Client: What chemical problem does this site pose? The target is a major carboxysome shell protein 1A family protein from Christensenella.

Target sequence: MAKKKETIGTGKARTSAAGQKKMPRVQKKDALGIVECRGITAAIEAADSMVKTANVEVIGSQKIGNALIYTAVIGEVDAVREAVKAGSETAQRLGELYAAHVMTRPDDTIFEIIEIISR

Starting binder: MSEEEIQRAAREIAREVLAENEEELLRSLRSLEAFRRRVRPMFRQIARKTRERLPPGDDQNRVLLRAGIALYEYARGLFDRAHQ

The predicted pose of the binder on its target:
Amino acid sequence: MAKKKETIGTGKARTSAAGQKKMPRVQKKDALGIVECRGITAAIEAADSMVKTANVEVIGSQKIGNALIYTAVIGEVDAVREAVKAGSETAQRLGELYAAHVMTRPDDTIFEIIEIISR
Amino acid sequence: MSEEEIQRAAREIAREVLAENEEELLRSLRSLEAFRRRVRPMFRQIARKTRERLPPGDDQNRVLLRAGIALYEYARGLFDRAHQ
């Protein structure tokens, strides 16, 4: 049974995308990808491309500011690299990509920055 | 701000915070728990420096996020090399 919908259809375990306040989101072997987009349309299209292209889970997507949205995904490093490439290409075609990042050895502490921005 | 200005500001702020915390960061490499305890306040220092230099808005948030990622990747690289 696939965990293919682990994020959306898996139960709610790691679905802090809704702004839950607890729980580490990054497992020991995960890589983390972040795509920064201008505008919600580009962010939705990029996130869709990422999950369709590779076996990754969206663990967060949040508007920070007027038009800046980030989308964060986790998975094995090769899957995250493929996903971020696809999501970035999609956002770039829409003219709305700001930046993309892949961290091969993330830790939950990186989310402190996102929490600080959100305040 | 242009993309180049955002990236330059982020690198400058990350370098400043890294330099200001160099000895403590190096001592924190002894364990992952010590590393986490040191990096968290460094993220707050990045936020303080960024908010001192830029008005609230998307550019401030872009600089803050990129500086935090740059700082994390550098510090994690040190940690990883110490444990090879």

Consultant: A binder has to cover greasy side chains while accommodating the charges among them. The target presents a helix rich in isoleucine, beside strands carrying Ile34, Glu36, Leu68 and Tyr70 and a loop bearing Arg105 and Asp107. The binder meets these with its second and third helices. Every structure and effect I describe comes from a computer model of the interface, not from measurement.

Client: Call the best design so far the template. Does a trial of Arg36Ser with Arg62Met enhance its affinity?

Consultant: No, predicted affinity is greatly diminished. Binder Arg36, in the second helix, forms a salt bridge with target Asp107, while Arg62, in the third, rests on target Leu68 and Tyr98. Both charges go, and the variant has no reliable placement, so neither edit can be singled out.

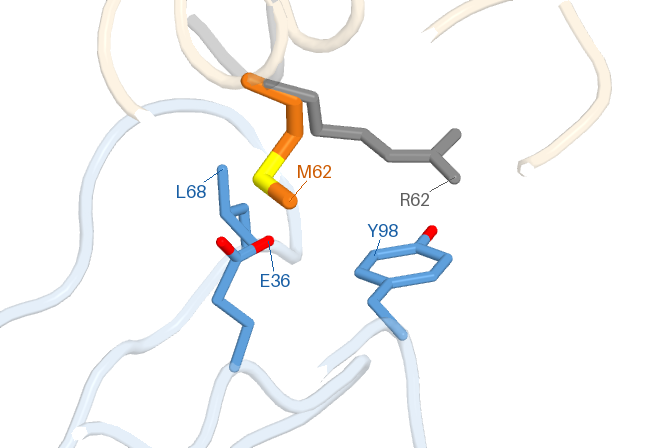
Arg62Met overlaid on the earlier pose near target Glu36, Leu68 and Tyr98, with the old side chain gray, the new one orange and target residues blue. These views use one predicted model apiece and draw its polar contacts as dashes; the text counts only contacts that most of the models share.

Client: Quick check on Asp80Tyr: gain, loss or wash?

Consultant: A large predicted loss. Binder Asp80, late in the third helix, pairs with target Arg105, which the neutral tyrosine only grazes. Binder Tyr72 also loses its hold on that arginine. The charge pair probably steadies this end of the interface.

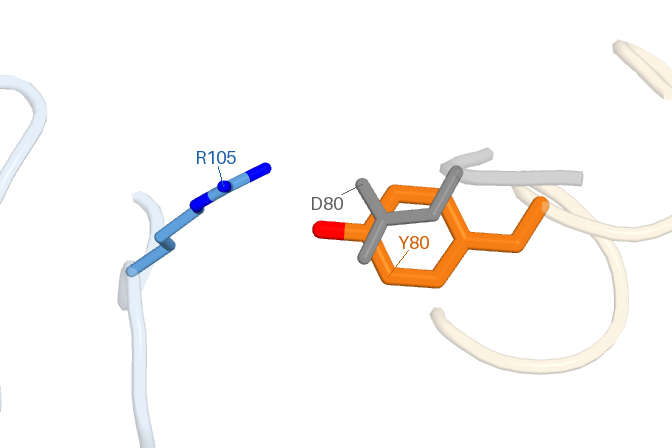
Asp80Tyr beside target Arg105.

Client: Is the binder improved by Arg76Asp?

Consultant: It appears not; modelled binding worsens sharply, with no dependable pose. Binder Arg76 sits close to target Arg105, so reversing its charge might look attractive. But it also lies against that residue and hydrogen-bonds to its backbone, which a short aspartate probably cannot reproduce.

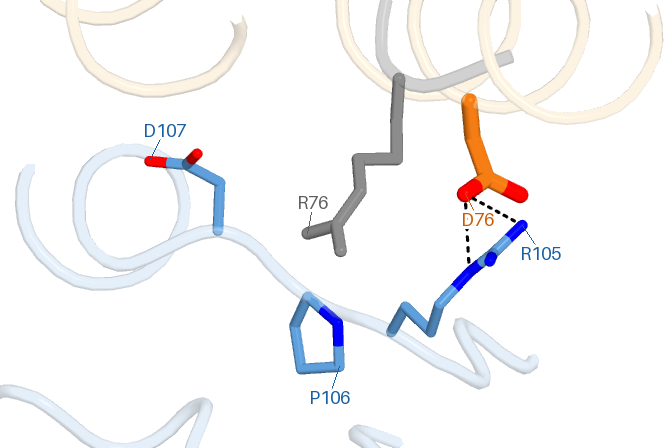
Arg76Asp near target Arg105, Pro106 and Asp107.

Client: Does Glu3Met with Arg36Leu raise affinity?

Consultant: No, the prediction is far weaker and the docking uncertain. Binder Glu3, in the first helix, hardly reaches target Tyr98. Leucine at binder position 36, like serine, cannot pair with target Asp107. That shared loss is suggestive, though neither substitution is tested alone.

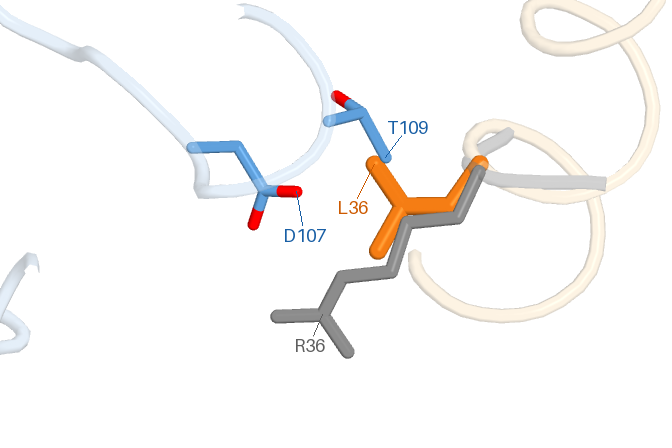
Arg36Leu overlaid on the earlier pose near target Asp107 and Thr109.

Client: Phe43Leu, Asp58Glu and Arg66Glu together: gain, loss or wash?

Consultant: A heavy loss in the model, with no settled pose. The binder gives up the Phe43 ring on the target helix, lengthens Asp58 where it bonds to the backbone of target Asn66 and Ala67, and turns Arg66 into an acid facing target Glu36. Any of these could hurt.

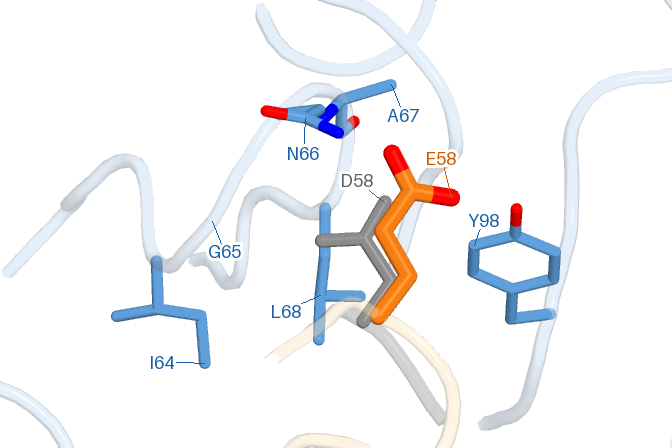
Asp58Glu overlaid on the earlier pose near target Gly65, Asn66 and Ala67.

Client: Do Arg51Gln, Arg66Ala and Glu73Gly improve it?

Consultant: Apparently not; predicted binding falls steeply, and no placement is convincing. In the template, binder Arg51 bonds to the backbone of target Ile116, Arg66 pairs with target Glu36, and Glu73 leans on target Met103. All get shorter, and glycine may also loosen the helix.

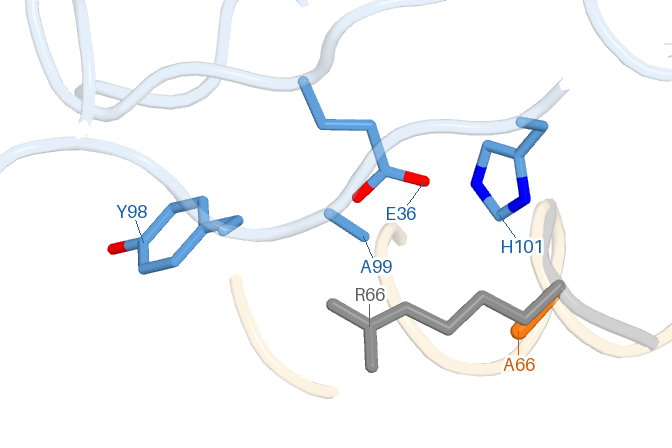
Arg66Ala overlaid on the earlier pose near target Glu36 and His101.

Client: Is affinity enhanced by Arg62His with Ile69Val?

Consultant: No, it is predicted to be much diminished, without a trustworthy pose. Binder Arg62 reaches target Leu68 and Tyr98, and Ile69 covers target His101 and Met103. Shorter side chains may leave those strands poorly covered.

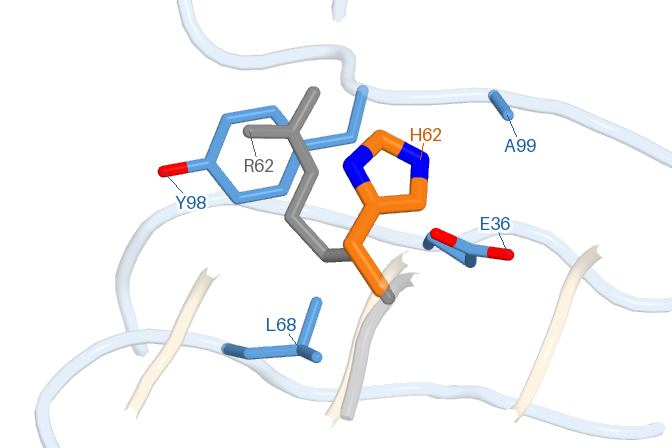
Arg62His overlaid on the earlier pose near target Leu68 and Tyr98.

Client: Gain, loss or wash for Arg76Tyr with Asp80Tyr?

Consultant: A large computed loss, and the complex is unresolved. Both of the binder's original side chains engage target Arg105. Aromatic rings can stack against arginine but cannot supply a salt bridge, and Asp80Tyr is already costly alone.

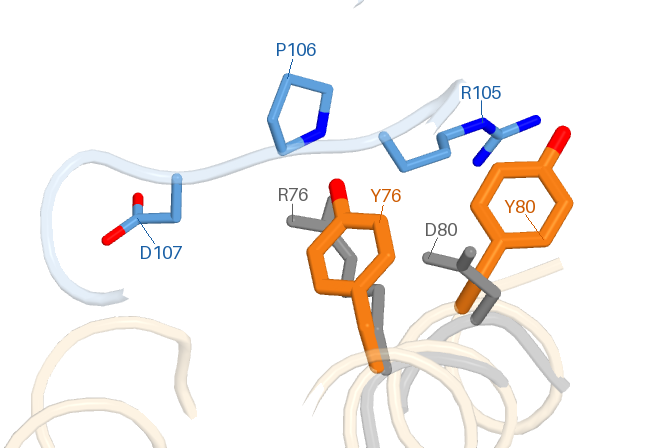
Arg76Tyr and Asp80Tyr overlaid on the earlier pose near target Arg105, Pro106 and Asp107.

Client: Is the binder better with Arg66Trp and Glu73Met?

Consultant: It appears not; predicted binding is far worse, with no clear docking. Methionine might suit target Met103, where binder Glu73 rests, but tryptophan removes the positive partner of target Glu36. Extra hydrophobic surface seems a poor trade here.

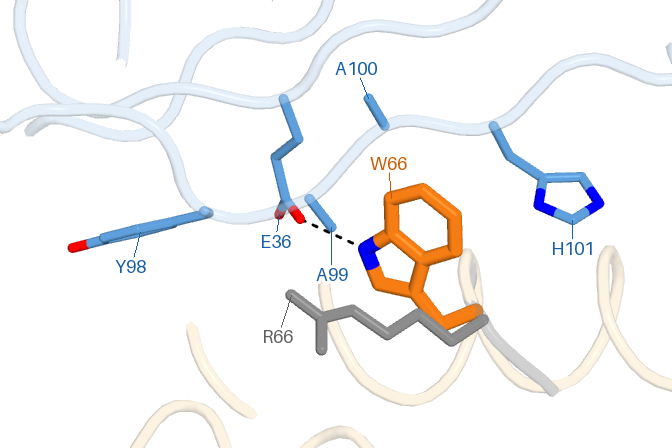
Arg66Trp near target Glu36, Tyr98 and His101.

Client: Does Glu3Gln with Leu65Gln strengthen binding?

Consultant: No, modelled affinity drops greatly and the placement is doubtful. Binder Glu3 is peripheral, whereas Leu65, in the third helix, touches target Glu36 near several isoleucines. Burying a polar amide there is the likelier cost, though the trial cannot separate the edits.

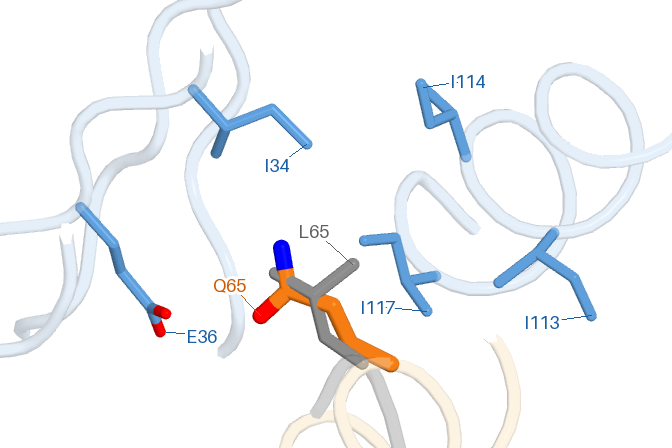
Leu65Gln near target Ile34, Glu36, Ile114 and Ile117.

Client: Arg51Lys and Asp58Glu: gain, loss or wash?

Consultant: A large predicted loss. Binder Lys51 drops arginine's bond to the backbone of target Ile116. Glu58 finds a salt bridge with target Arg38 but gives up the backbone bonds to target Asn66 and Ala67. Keeping the charge evidently need not keep the geometry.

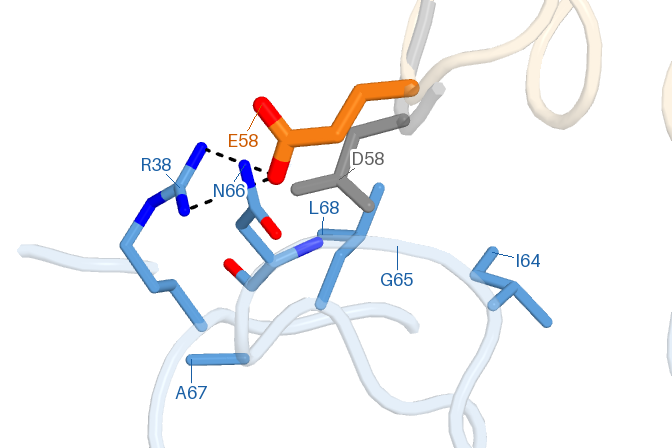
Asp58Glu near target Arg38, Gly65, Asn66, Ala67 and Leu68.

Client: Is it improved by Glu3Pro, Leu65Met and Glu73Gln?

Consultant: It seems not; computed binding is much worse, with no credible pose. The binder gets a more flexible side chain against target Glu36, a neutral one against target Met103, and a proline near its own start. These look mild, and the contacts don't explain the size of the drop.

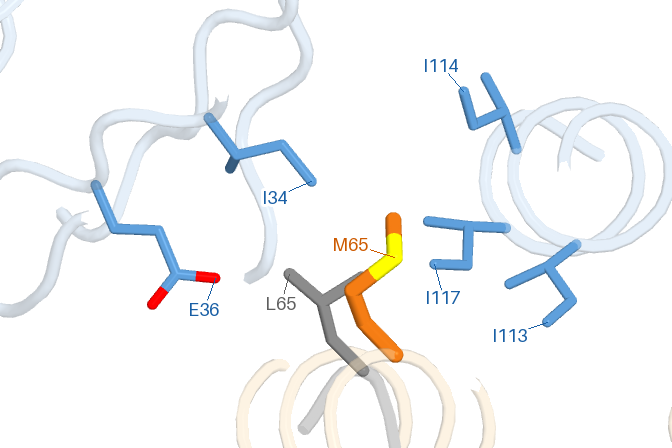
Leu65Met near target Ile34, Glu36, Ile114 and Ile117.

Client: Does Asn61Pro with Leu71Val enhance affinity?

Consultant: Yes, predicted affinity is enhanced, and this becomes the template. Binder Asn61, early in the third helix, touches only target Ile117. Proline also nestles against target Ile64 and Leu68, and its backbone accepts a hydrogen bond from target Tyr70. Binder Leu65 shifts from target Glu36 to Tyr70. A compact nonpolar ring plausibly suits this patch, but Val71, though it has no lasting target contact, may contribute.

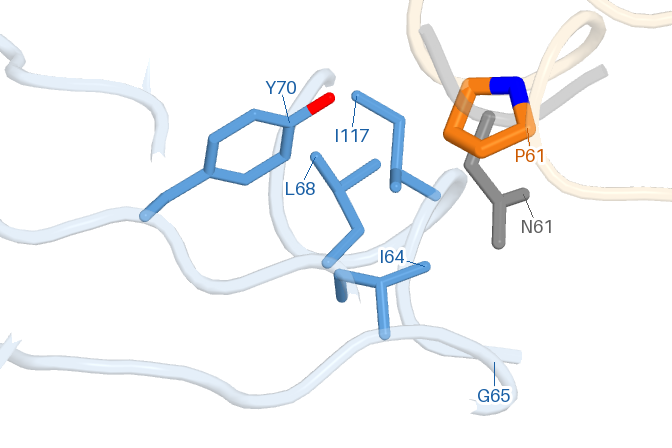
Asn61Pro among target Ile64, Leu68, Tyr70 and Ile117.

Client: On that template, is Glu73Arg a gain, loss or wash?

Consultant: A large loss, by prediction. Binder position 73 trades contact with target Met103 for a hydrogen bond to the backbone of target Val102, while binder Tyr72 and Arg76 stop resting on target Arg105. Added positive charge may unsettle an already arginine-rich spot.

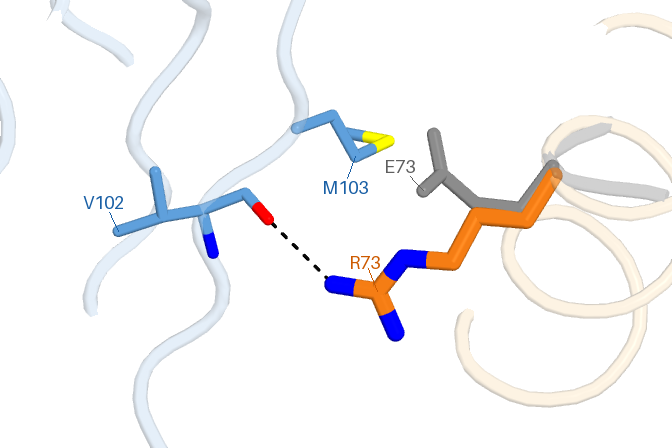
Glu73Arg beside target Val102 and Met103.

Client: Do Pro61Met and Arg66His improve the binder?

Consultant: It appears not; predicted binding worsens. Binder Met61 keeps target Ile64 and Ile117 but loses Leu68 and the bond to Tyr70. Binder His66 touches target His101 and hydrogen-bonds to Glu36, replacing the salt bridge. Either change could be responsible.

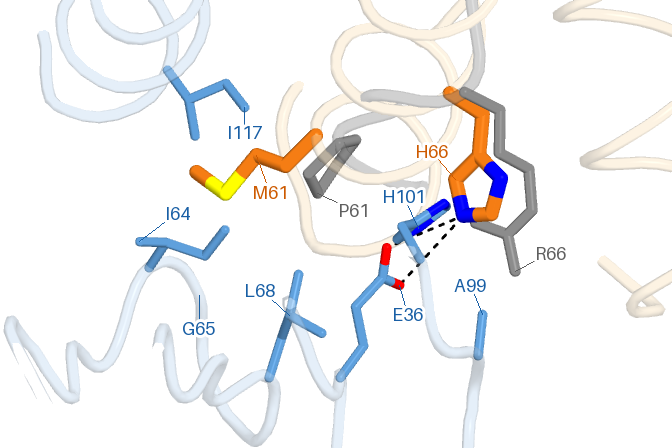
Pro61Met and Arg66His near target Glu36, Ile64, Leu68, His101 and Ile117.

Client: Does Pro61Trp give higher affinity?

Consultant: No, it is greatly diminished in the model. Tryptophan covers the same nonpolar target residues as proline and reaches Glu36 too. Yet the hydrogen bond to target Tyr70 goes, binder Leu65 leaves that ring, and binder Arg76 loses its bond to target Arg105. I infer that the bulk disturbs how the helix sits.

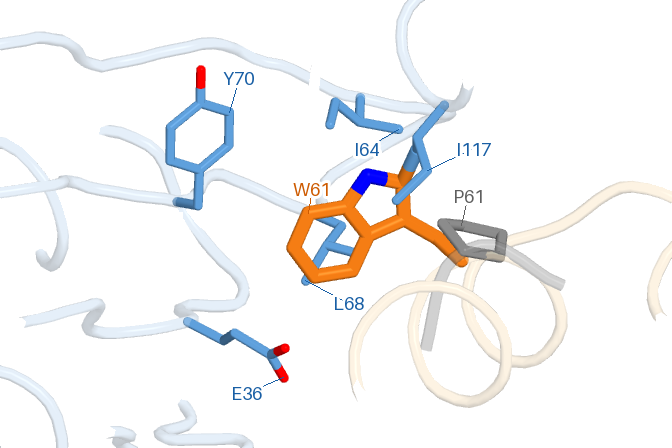
Pro61Trp among target Glu36, Ile64, Leu68, Tyr70 and Ile117.

Client: Leu32Tyr, Phe43Met and Asp58Asn: gain, loss or wash?

Consultant: A predicted loss. Binder Tyr32 bonds to target Asp107, which leucine only brushes, and Asn58, from a loosely touching position, bonds to the backbone of target Asn66. Met43 keeps target Ile113 but leaves Thr109. Binder Arg36 and Arg40 desert target Asp107 and Glu112 for Asp108, so the new bonds may come at the price of a less favorable arrangement.

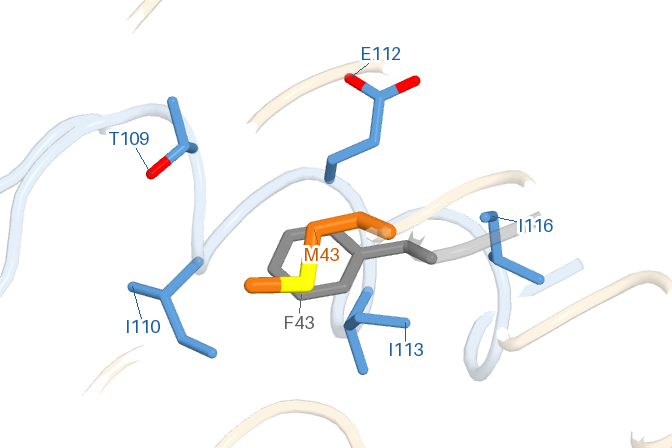
Phe43Met near target Thr109, Ile110, Glu112 and Ile113.

Client: Is the binder improved by Glu12Arg, Ala47Glu and Leu65Phe?

Consultant: It appears so in the prediction, and all three enter the template. Binder Leu65 touches target Tyr70 and Ile117; phenylalanine spans target Ile34, Tyr70, His101 and Ile114, although binder Pro61 loses its hydrogen bond. In the second helix, Ala47 scarcely meets target Ile116, while glutamate lies against it and pairs with target Arg119. Binder Arg12 stays off the interface. Fuller packing and the new salt bridge are both plausible causes.

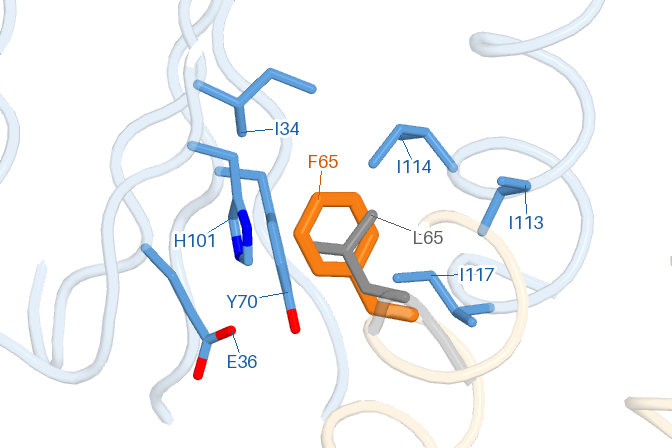
Leu65Phe among target Ile34, Tyr70, His101 and Ile114.

Client: Does Leu64Ile enhance affinity?

Consultant: Yes, computed affinity is enhanced, and the edit is kept. This third-helix position of the binder lets go of target Ile116 but retains Ile117. Binder Phe65 now reaches target Ile117 too, while binder Val39 meets target Thr109 and binder Asp58 meets target Asn66. The changed branching probably lets the neighbors settle better.

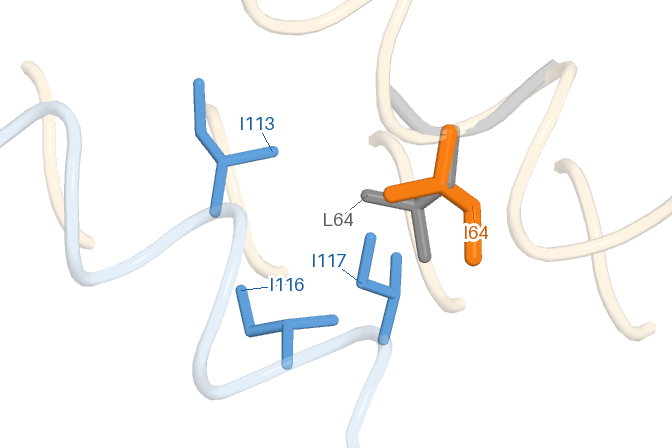
Leu64Ile near target Ile113, Ile116 and Ile117.

Client: Which design comes out best overall?

Consultant: The one carrying Glu12Arg, Ala47Glu, Asn61Pro, Leu64Ile, Leu65Phe and Leu71Val. It is predicted to bind far better than the start, with a confidently modelled interface.

Final binder: MSEEEIQRAARRIAREVLAENEEELLRSLRSLEAFRRRVRPMFRQIERKTRERLPPGDDQPRVIFRAGIAVYEYARGLFDRAHQ

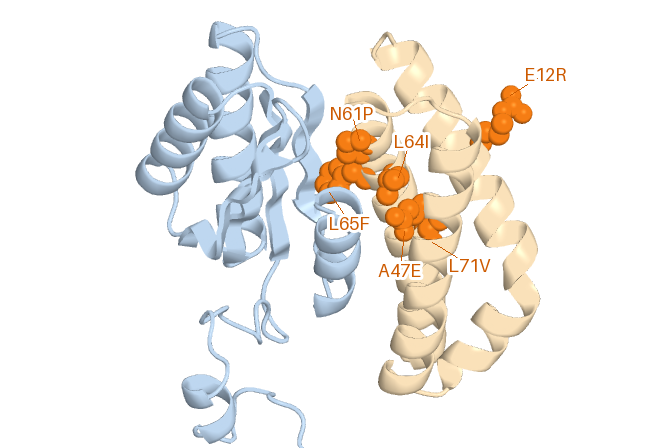
The whole final complex, with the target pale blue, the binder pale orange and side chains that differ from the start as orange spheres.

Client: So what does this target want from a binder?

Consultant: The predictions favor a closely fitted nonpolar center. On the binder, that means compact Pro61 against target Ile64, Leu68 and Ile117, branched Ile64 beside it, and aromatic Phe65 bridging the target's strands and helix. Binder Phe43 covers target Thr109 and Ile113, Ile69 covers target Met103, and Tyr72 bonds to the backbone of target Arg105 and Asp107.

Around that center they favor matched charges: binder Arg36 with target Asp107, Arg40 with target Glu112, Glu47 with target Arg119, Arg62 and Arg66 with target Glu36, and Asp80 with target Arg105. Binder Asp58 and Arg76 add hydrogen bonds to the target's loop backbones.

The clearest evidence comes from single edits, which support isoleucine at binder position 64 and argue against tryptophan at 61, arginine at 73, aspartate at 76 and tyrosine at 80. Grouped edits suggest, less firmly, avoiding a polar side chain at 65 or removing the arginines at 36 and 66. Throughout, the predictions favor new contacts that leave the surrounding fit intact.